User: The target is small ribosomal subunit protein bS6 from Eubacteriales.

Target sequence: MNKYELVYVLSTTQGDEAVAAASEKVQALVASKGTVTNVEEWGRRKLAYEIRDEKEGFYVVVNFEAAADAPYEIDRILKINEDVLRYLLIRKDN

Starting nanobody, numbered sequentially along the chain: QVQLQESGGGSVQPGGSLTLSCAASGYIFSTANMGWFRQAPGKENEGVAAISWDGGSTTYADSVKGRFTISRDNAKDTVYLRMNSLKPEDTAIYYCASEGFDPEEPFGWGYWGQGTQVTVSS

Modelled complex:
Amino acid sequence: MNKYELVYVLSTTQGDEAVAAASEKVQALVASKGTVTNVEEWGRRKLAYEIRDEKEGFYVVVNFEAAADAPYEIDRILKINEDVLRYLLIRKDN
Amino acid sequence: QVQLQESGGGSVQPGGSLTLSCAASGYIFSTANMGWFRQAPGKENEGVAAISWDGGSTTYADSVKGRFTISRDNAKDTVYLRMNSLKPEDTAIYYCASEGFDPEEPFGWGYWGQGTQVTVSS
């Protein structure tokens, strides 16, 4: 089991309820592949770069523990999630 | 740990070409925007080129537009800088950089390689 961190940025264009639902869906995905150890919502922030003509996103950080193949499955699924503007998935523990 | 390792530097005559490579490990490379930076003797570090995580967007410093091309191969976890028409002014240590996580500046340039020397002299 390895320690990982996922930072993801959600589209805010459909309002707060949609953001919460999208965040819950991402967290459920992570929980299906490993054990969530911490979740931090950083909230709405300006994007350093425009993404799909959006200037704002909702930032969430999830720390989790999982087997080495889980990050690749999470990456594959997140790449096609329309509510996720950006994400970064890092191994925290070597 | 995130590691970035540059290669491909060397000495070349003005007008020559070099291609730099940067191999990445320790994270899912295809999620991160990548950049190349350089530092000439006695000068500040400057951005040279950047490429989006999916390869769909690139940006360049004005001093290198039309001469340098950034590209990436997400299957090989590698970013490249093709440098053509090199000038003595391009002499510098070139650094590969990746987006990283920082609570104060999320998705800033958080990971850096050790650098590779490029020397352009007659």

Expert: All structures and binding outcomes here are computed by a model, not measured in an experiment.

User: What does the replacement F101Y in the binder's CDR3 do?

Expert: It is predicted to be neutral, so the starting design remains the current lead. Neither version is placed reliably on the target, which leaves no contacts by which to judge the added hydroxyl.

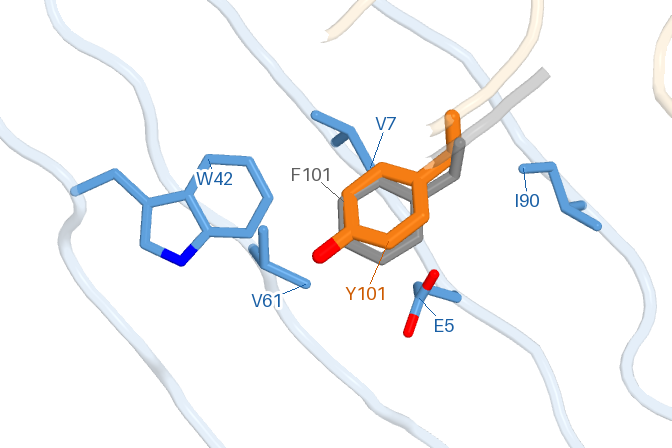
Close-up of F101Y with target E5, V7, W42, V61 and I90, showing the old side chain in gray, the new one in orange and target residues in blue. These views use one predicted model apiece and draw its polar contacts as dashes; the text goes by what most predictions agree on, which may be fewer bonds.

User: What about Y111A, also in CDR3?

Expert: Computed binding stays about level, and the current lead is unchanged. The binder's placement is uncertain with or without the ring, so this says little about its value in a settled interface.

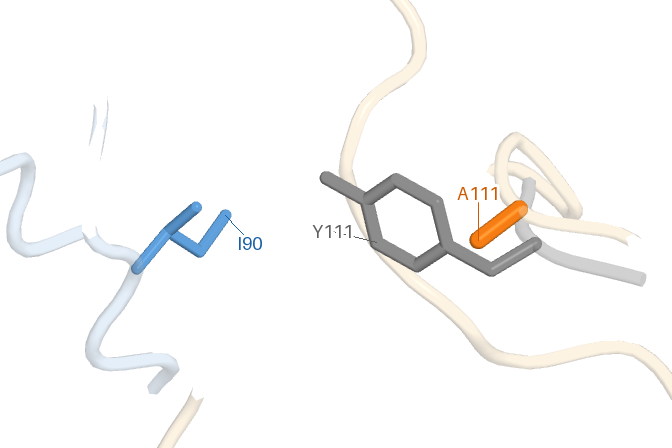
Close-up of Y111A with target I90.

User: And S30H in CDR1 together with P103K in CDR3?

Expert: Predicted affinity rises, and this candidate becomes the current lead. The binder now has a well-defined position. Its H30 lies against the target's helical D75 and hydrogen-bonds to it. Its K103 forms a salt bridge with target E40, rests on W42 and makes a backbone hydrogen bond to R45. Both new side chains suit acidic partners, but since they arrive together, neither can take the credit alone.

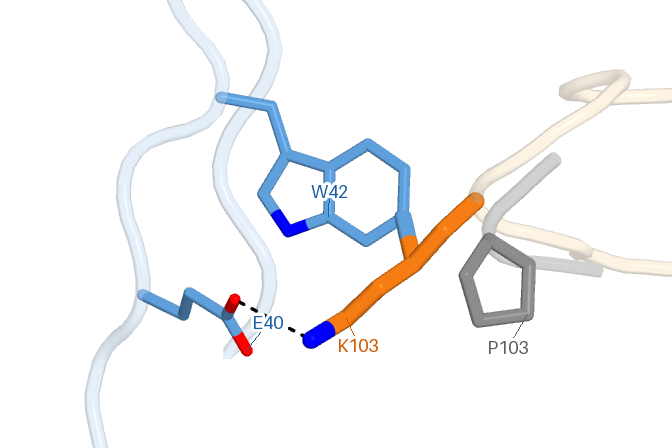
Close-up of P103K with target E40 and W42.

User: How does Y111D fare on that background?

Expert: Computed binding goes down, and the replacement is dropped. In the current lead, binder Y111 rests against I90 on a target strand; with aspartate, the complex loses its reliable arrangement. Now that the ring has a partner, a short, charged side chain is probably a poor substitute.

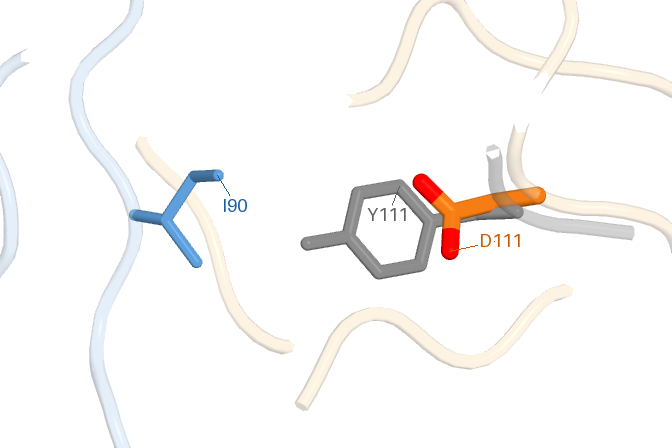
Close-up of Y111D with target I90.

User: What if A32R in CDR1 is combined with Y111V?

Expert: The pair is predicted to be deleterious and is not kept. Binder A32 grazes target L88 and Y111 covers I90, whereas the candidate has no dependable placement. Arginine may crowd a nonpolar spot, or valine may be too short to stand in for the ring; the two effects cannot be separated.

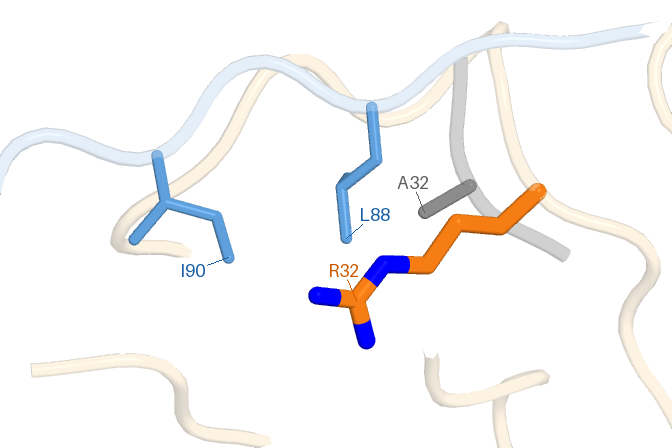
Close-up of A32R with target L88 and I90.

User: What happens with N33A in CDR1?

Expert: This candidate is predicted to bind more weakly, so N33 stays. The asparagine brushes target R86, while alanine sits against Y49 in a target loop. That nonpolar contact may not make up for losing a polar amide in this spot.

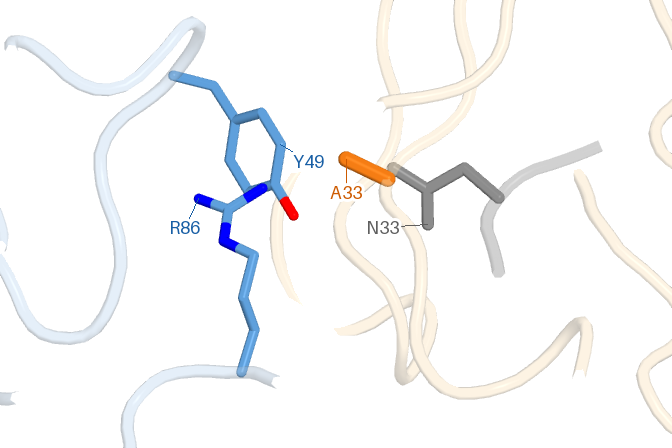
Close-up of N33A with target Y49 and R86.

User: How about T31M with N33W, both in CDR1?

Expert: Predicted affinity falls, and the current lead stands. The binder's T31 lies against target Y87 and its N33 lightly meets R86, but with the replacements the model cannot settle on a position. Extra bulk may fit poorly along this strand, though either change could be responsible.

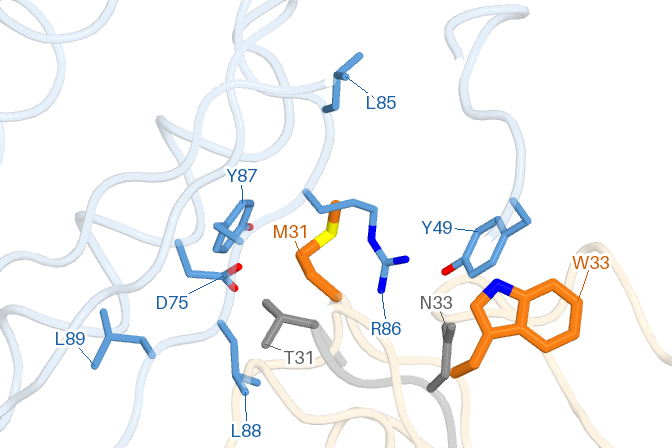
Close-up of T31M and N33W with target Y49, D75, L85, R86, Y87, L88 and L89.

User: And G26R with N33L in the same loop?

Expert: The combination is computed to be unfavorable and is set aside. Binder G26 shares a backbone hydrogen bond with target R91, and N33 skims R86; afterward the whole placement is uncertain. Losing glycine's flexibility or asparagine's polarity could each contribute.

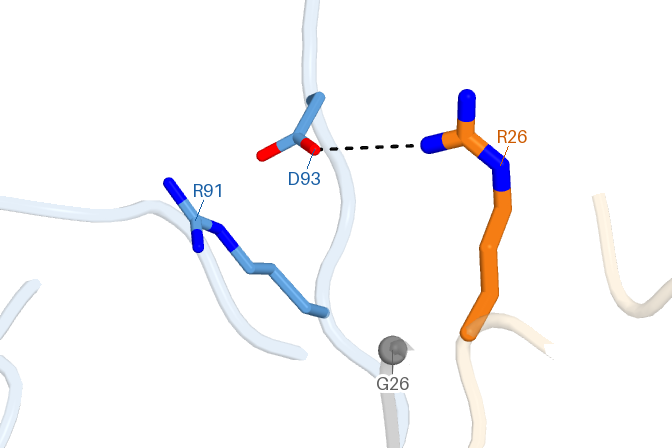
Close-up of G26R with target R91 and D93.

User: What does D102G in CDR3 do?

Expert: Predicted affinity hardly moves, so it is not adopted. Binder D102 only grazes target W42, and glycine has no lasting contact. Elsewhere, binder Q1 gains a backbone hydrogen bond with target R91, while binder K103 loses its salt bridge to E40. These shifts may offset each other.

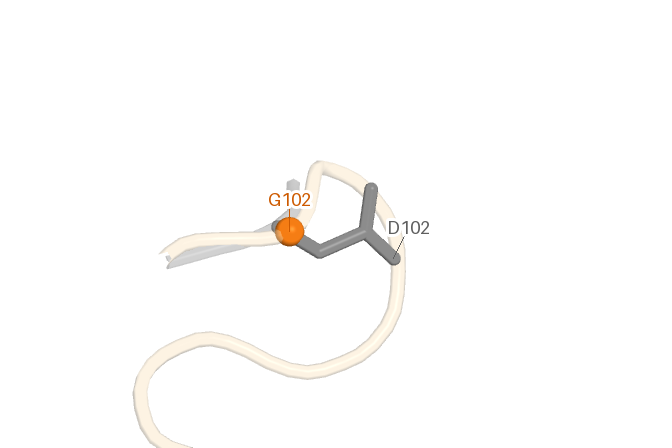
Close-up of D102G, with no target residue near enough to be drawn.

User: What about reversing a CDR3 charge with K103D?

Expert: It is predicted to be neutral, and the current lead keeps K103. Aspartate still rests on target W42 but gives up the salt bridge to E40 and the backbone hydrogen bond to R45. Those polar links therefore seem dispensable, perhaps because water competes well for them.

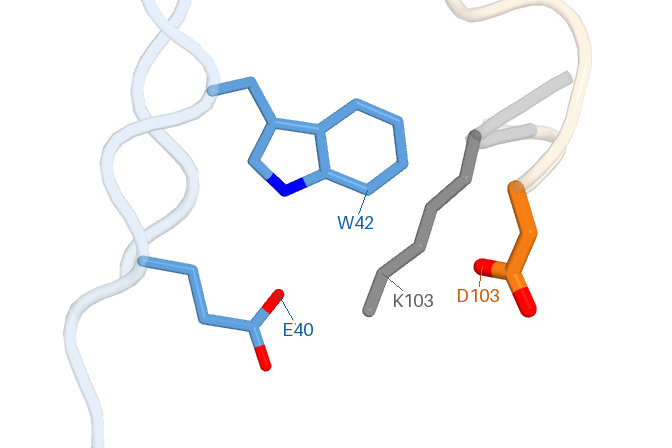
Close-up of K103D with target E40 and W42.

User: And D102N?

Expert: Computed binding goes up, making this the current lead. Asparagine brushes target W42 just as aspartate does, and binder Q1 gains the backbone bond to target R91. Glycine also removes the charge and gains that bond, without benefit. The difference may be that asparagine does so while preserving the loop's shape and neighboring contacts.

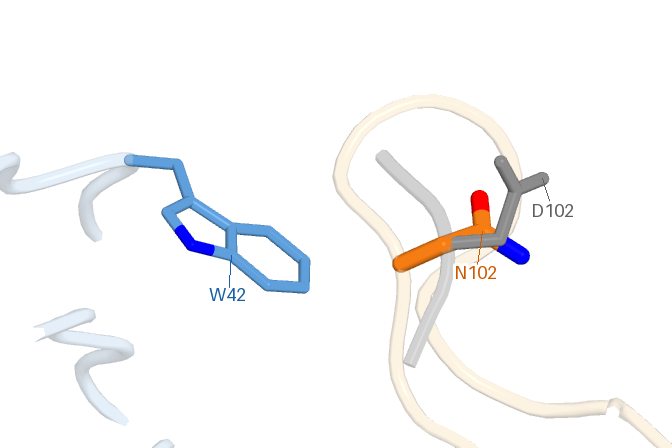
Close-up of D102N with target W42.

User: How does G26Y in CDR1 fare?

Expert: The replacement is predicted to be deleterious, so G26 is retained. Its backbone hydrogen bond with target R91 disappears, and tyrosine finds no stable partner. Glycine probably permits a backbone shape that larger residues disfavor, which would also fit the earlier candidate containing G26R.

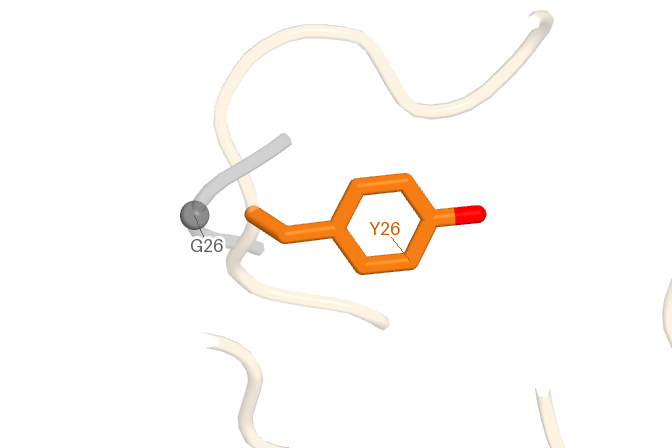
Close-up of G26Y, with no target residue near enough to be drawn.

User: What about Y27S with N33E, both in CDR1?

Expert: Predicted affinity falls sharply, and both are discarded. In the current lead, binder Y27 lies across target L88 and I90, and binder N33 now hydrogen-bonds to target Y49. The candidate has no trustworthy placement. Serine offers little to that nonpolar patch, and glutamate is longer than asparagine and cannot donate a hydrogen bond when charged. Either or both may account for the drop.

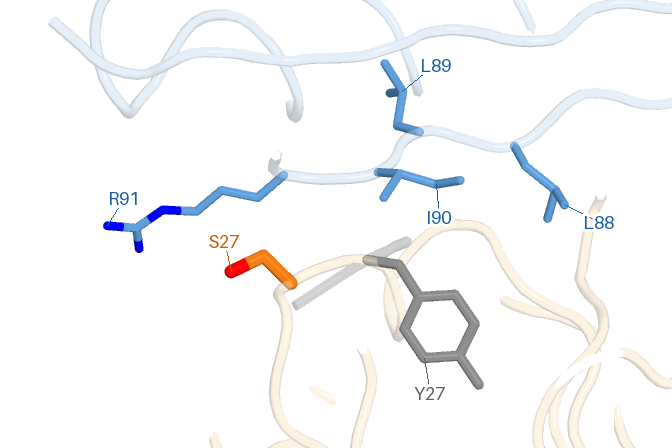
Close-up of Y27S with target L88, L89, I90 and R91.

User: And Y27M by itself?

Expert: This candidate is predicted to bind more tightly and takes over as the current lead. Tyrosine's contact with target L88 and I90 gives way to a light touch on L89 and I90, so more contact is not the explanation. A flexible, nonpolar side chain may let CDR1 settle more comfortably along the strand.

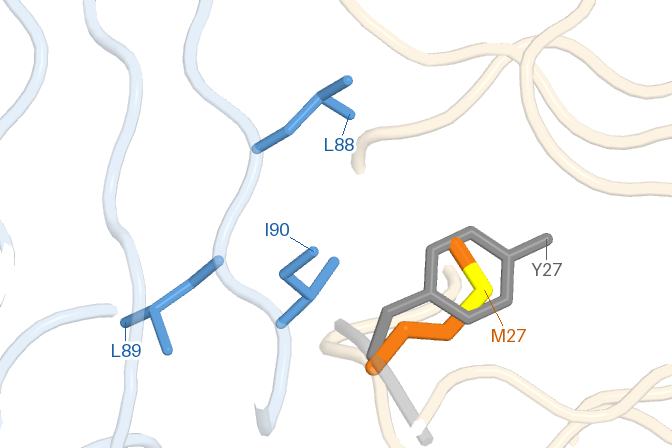
Close-up of Y27M with target L88, L89 and I90.

User: What do S52G in CDR2 and E105D in CDR3 do together?

Expert: They are computed to be favorable, and both enter the current lead. Neither position holds a persistent target contact before or after, but binder W53 gains a hydrogen bond to target Y49. The benefit is probably indirect. Glycine might free its neighbor to turn, although the pair does not reveal which replacement matters.

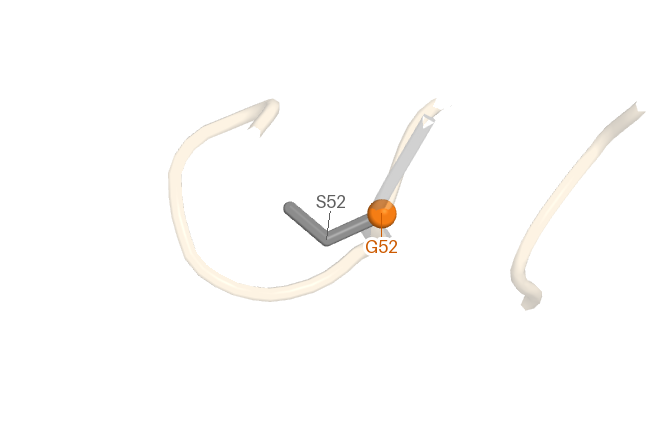
Close-up of S52G, with no target residue near enough to be drawn.

User: What happens with P106G in CDR3?

Expert: Predicted affinity rises, and the current lead now carries G106. Proline's contact with target Y59 is lost and glycine makes no lasting one, but binder F107 now also reaches target V7. Removing the rigid proline may let the loop lie better on the target's sheet.

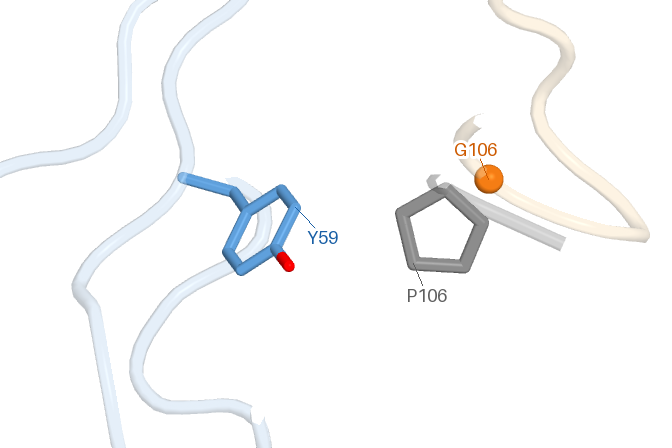
Close-up of P106G with target Y59.

User: And F107N next to it?

Expert: Computed binding is essentially unchanged, so F107 stays. Its ring covers target V7, V9, Y59, R86 and L88, whereas asparagine only hydrogen-bonds to Y59. However, binder F101 picks up target V9, R86 and Y87 while leaving V61, and binder W53 leaves target I51. F101 seems to fill part of the vacated surface, which could explain the lack of a penalty.

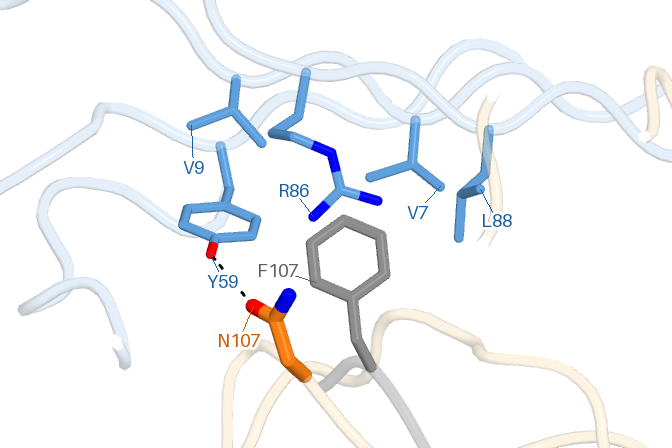
Close-up of F107N with target V7, V9, Y59, R86 and L88.

User: Which design comes out best overall?

Expert: The candidate carrying Y27M, S30H, S52G, D102N, P103K, E105D and P106G is predicted to bind far more tightly than the start, with a confidently modelled interface.

Its sequence is: QVQLQESGGGSVQPGGSLTLSCAASGMIFHTANMGWFRQAPGKENEGVAAIGWDGGSTTYADSVKGRFTISRDNAKDTVYLRMNSLKPEDTAIYYCASEGFNKEDGFGWGYWGQGTQVTVSS

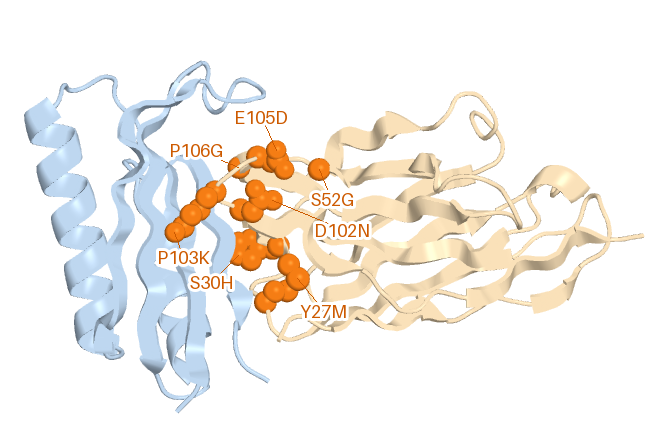
The final complex, with the target in pale blue, the binder in pale orange and side chains that differ from the start as orange spheres.

User: What does this target want from a binder?

Expert: The predictions favor nonpolar cover for its sheet and hydrogen bonds along the edge. In CDR3, aromatic F101 covers target V7, W42, Y59 and V61, F107 shares that surface, and Y111 meets target I90. The ring at binder position 107 appears replaceable, possibly because F101 compensates.

In CDR1, binder G26 and I28 pair backbones with target R91 and L89, and I28 also nestles against helical P71, Y72 and D75. Binder H30 hydrogen-bonds to target D75, and T31 to R86 and Y87. Beyond that loop, binder W53 engages target Y49, I51 and R86, binder E99 forms a salt bridge with R86, and binder Q1 and V2 meet target D93 and I90. Binder K103 rests on target W42, but its charge seems optional.

Elsewhere in the binder, the predictions favor methionine at 27, asparagine at 33 and 102, glycine at 106, and G52 together with D105. They disfavor a bulky residue at 26, aspartate at 111 and the loss of N33, since computed binding goes down in every candidate that replaces it.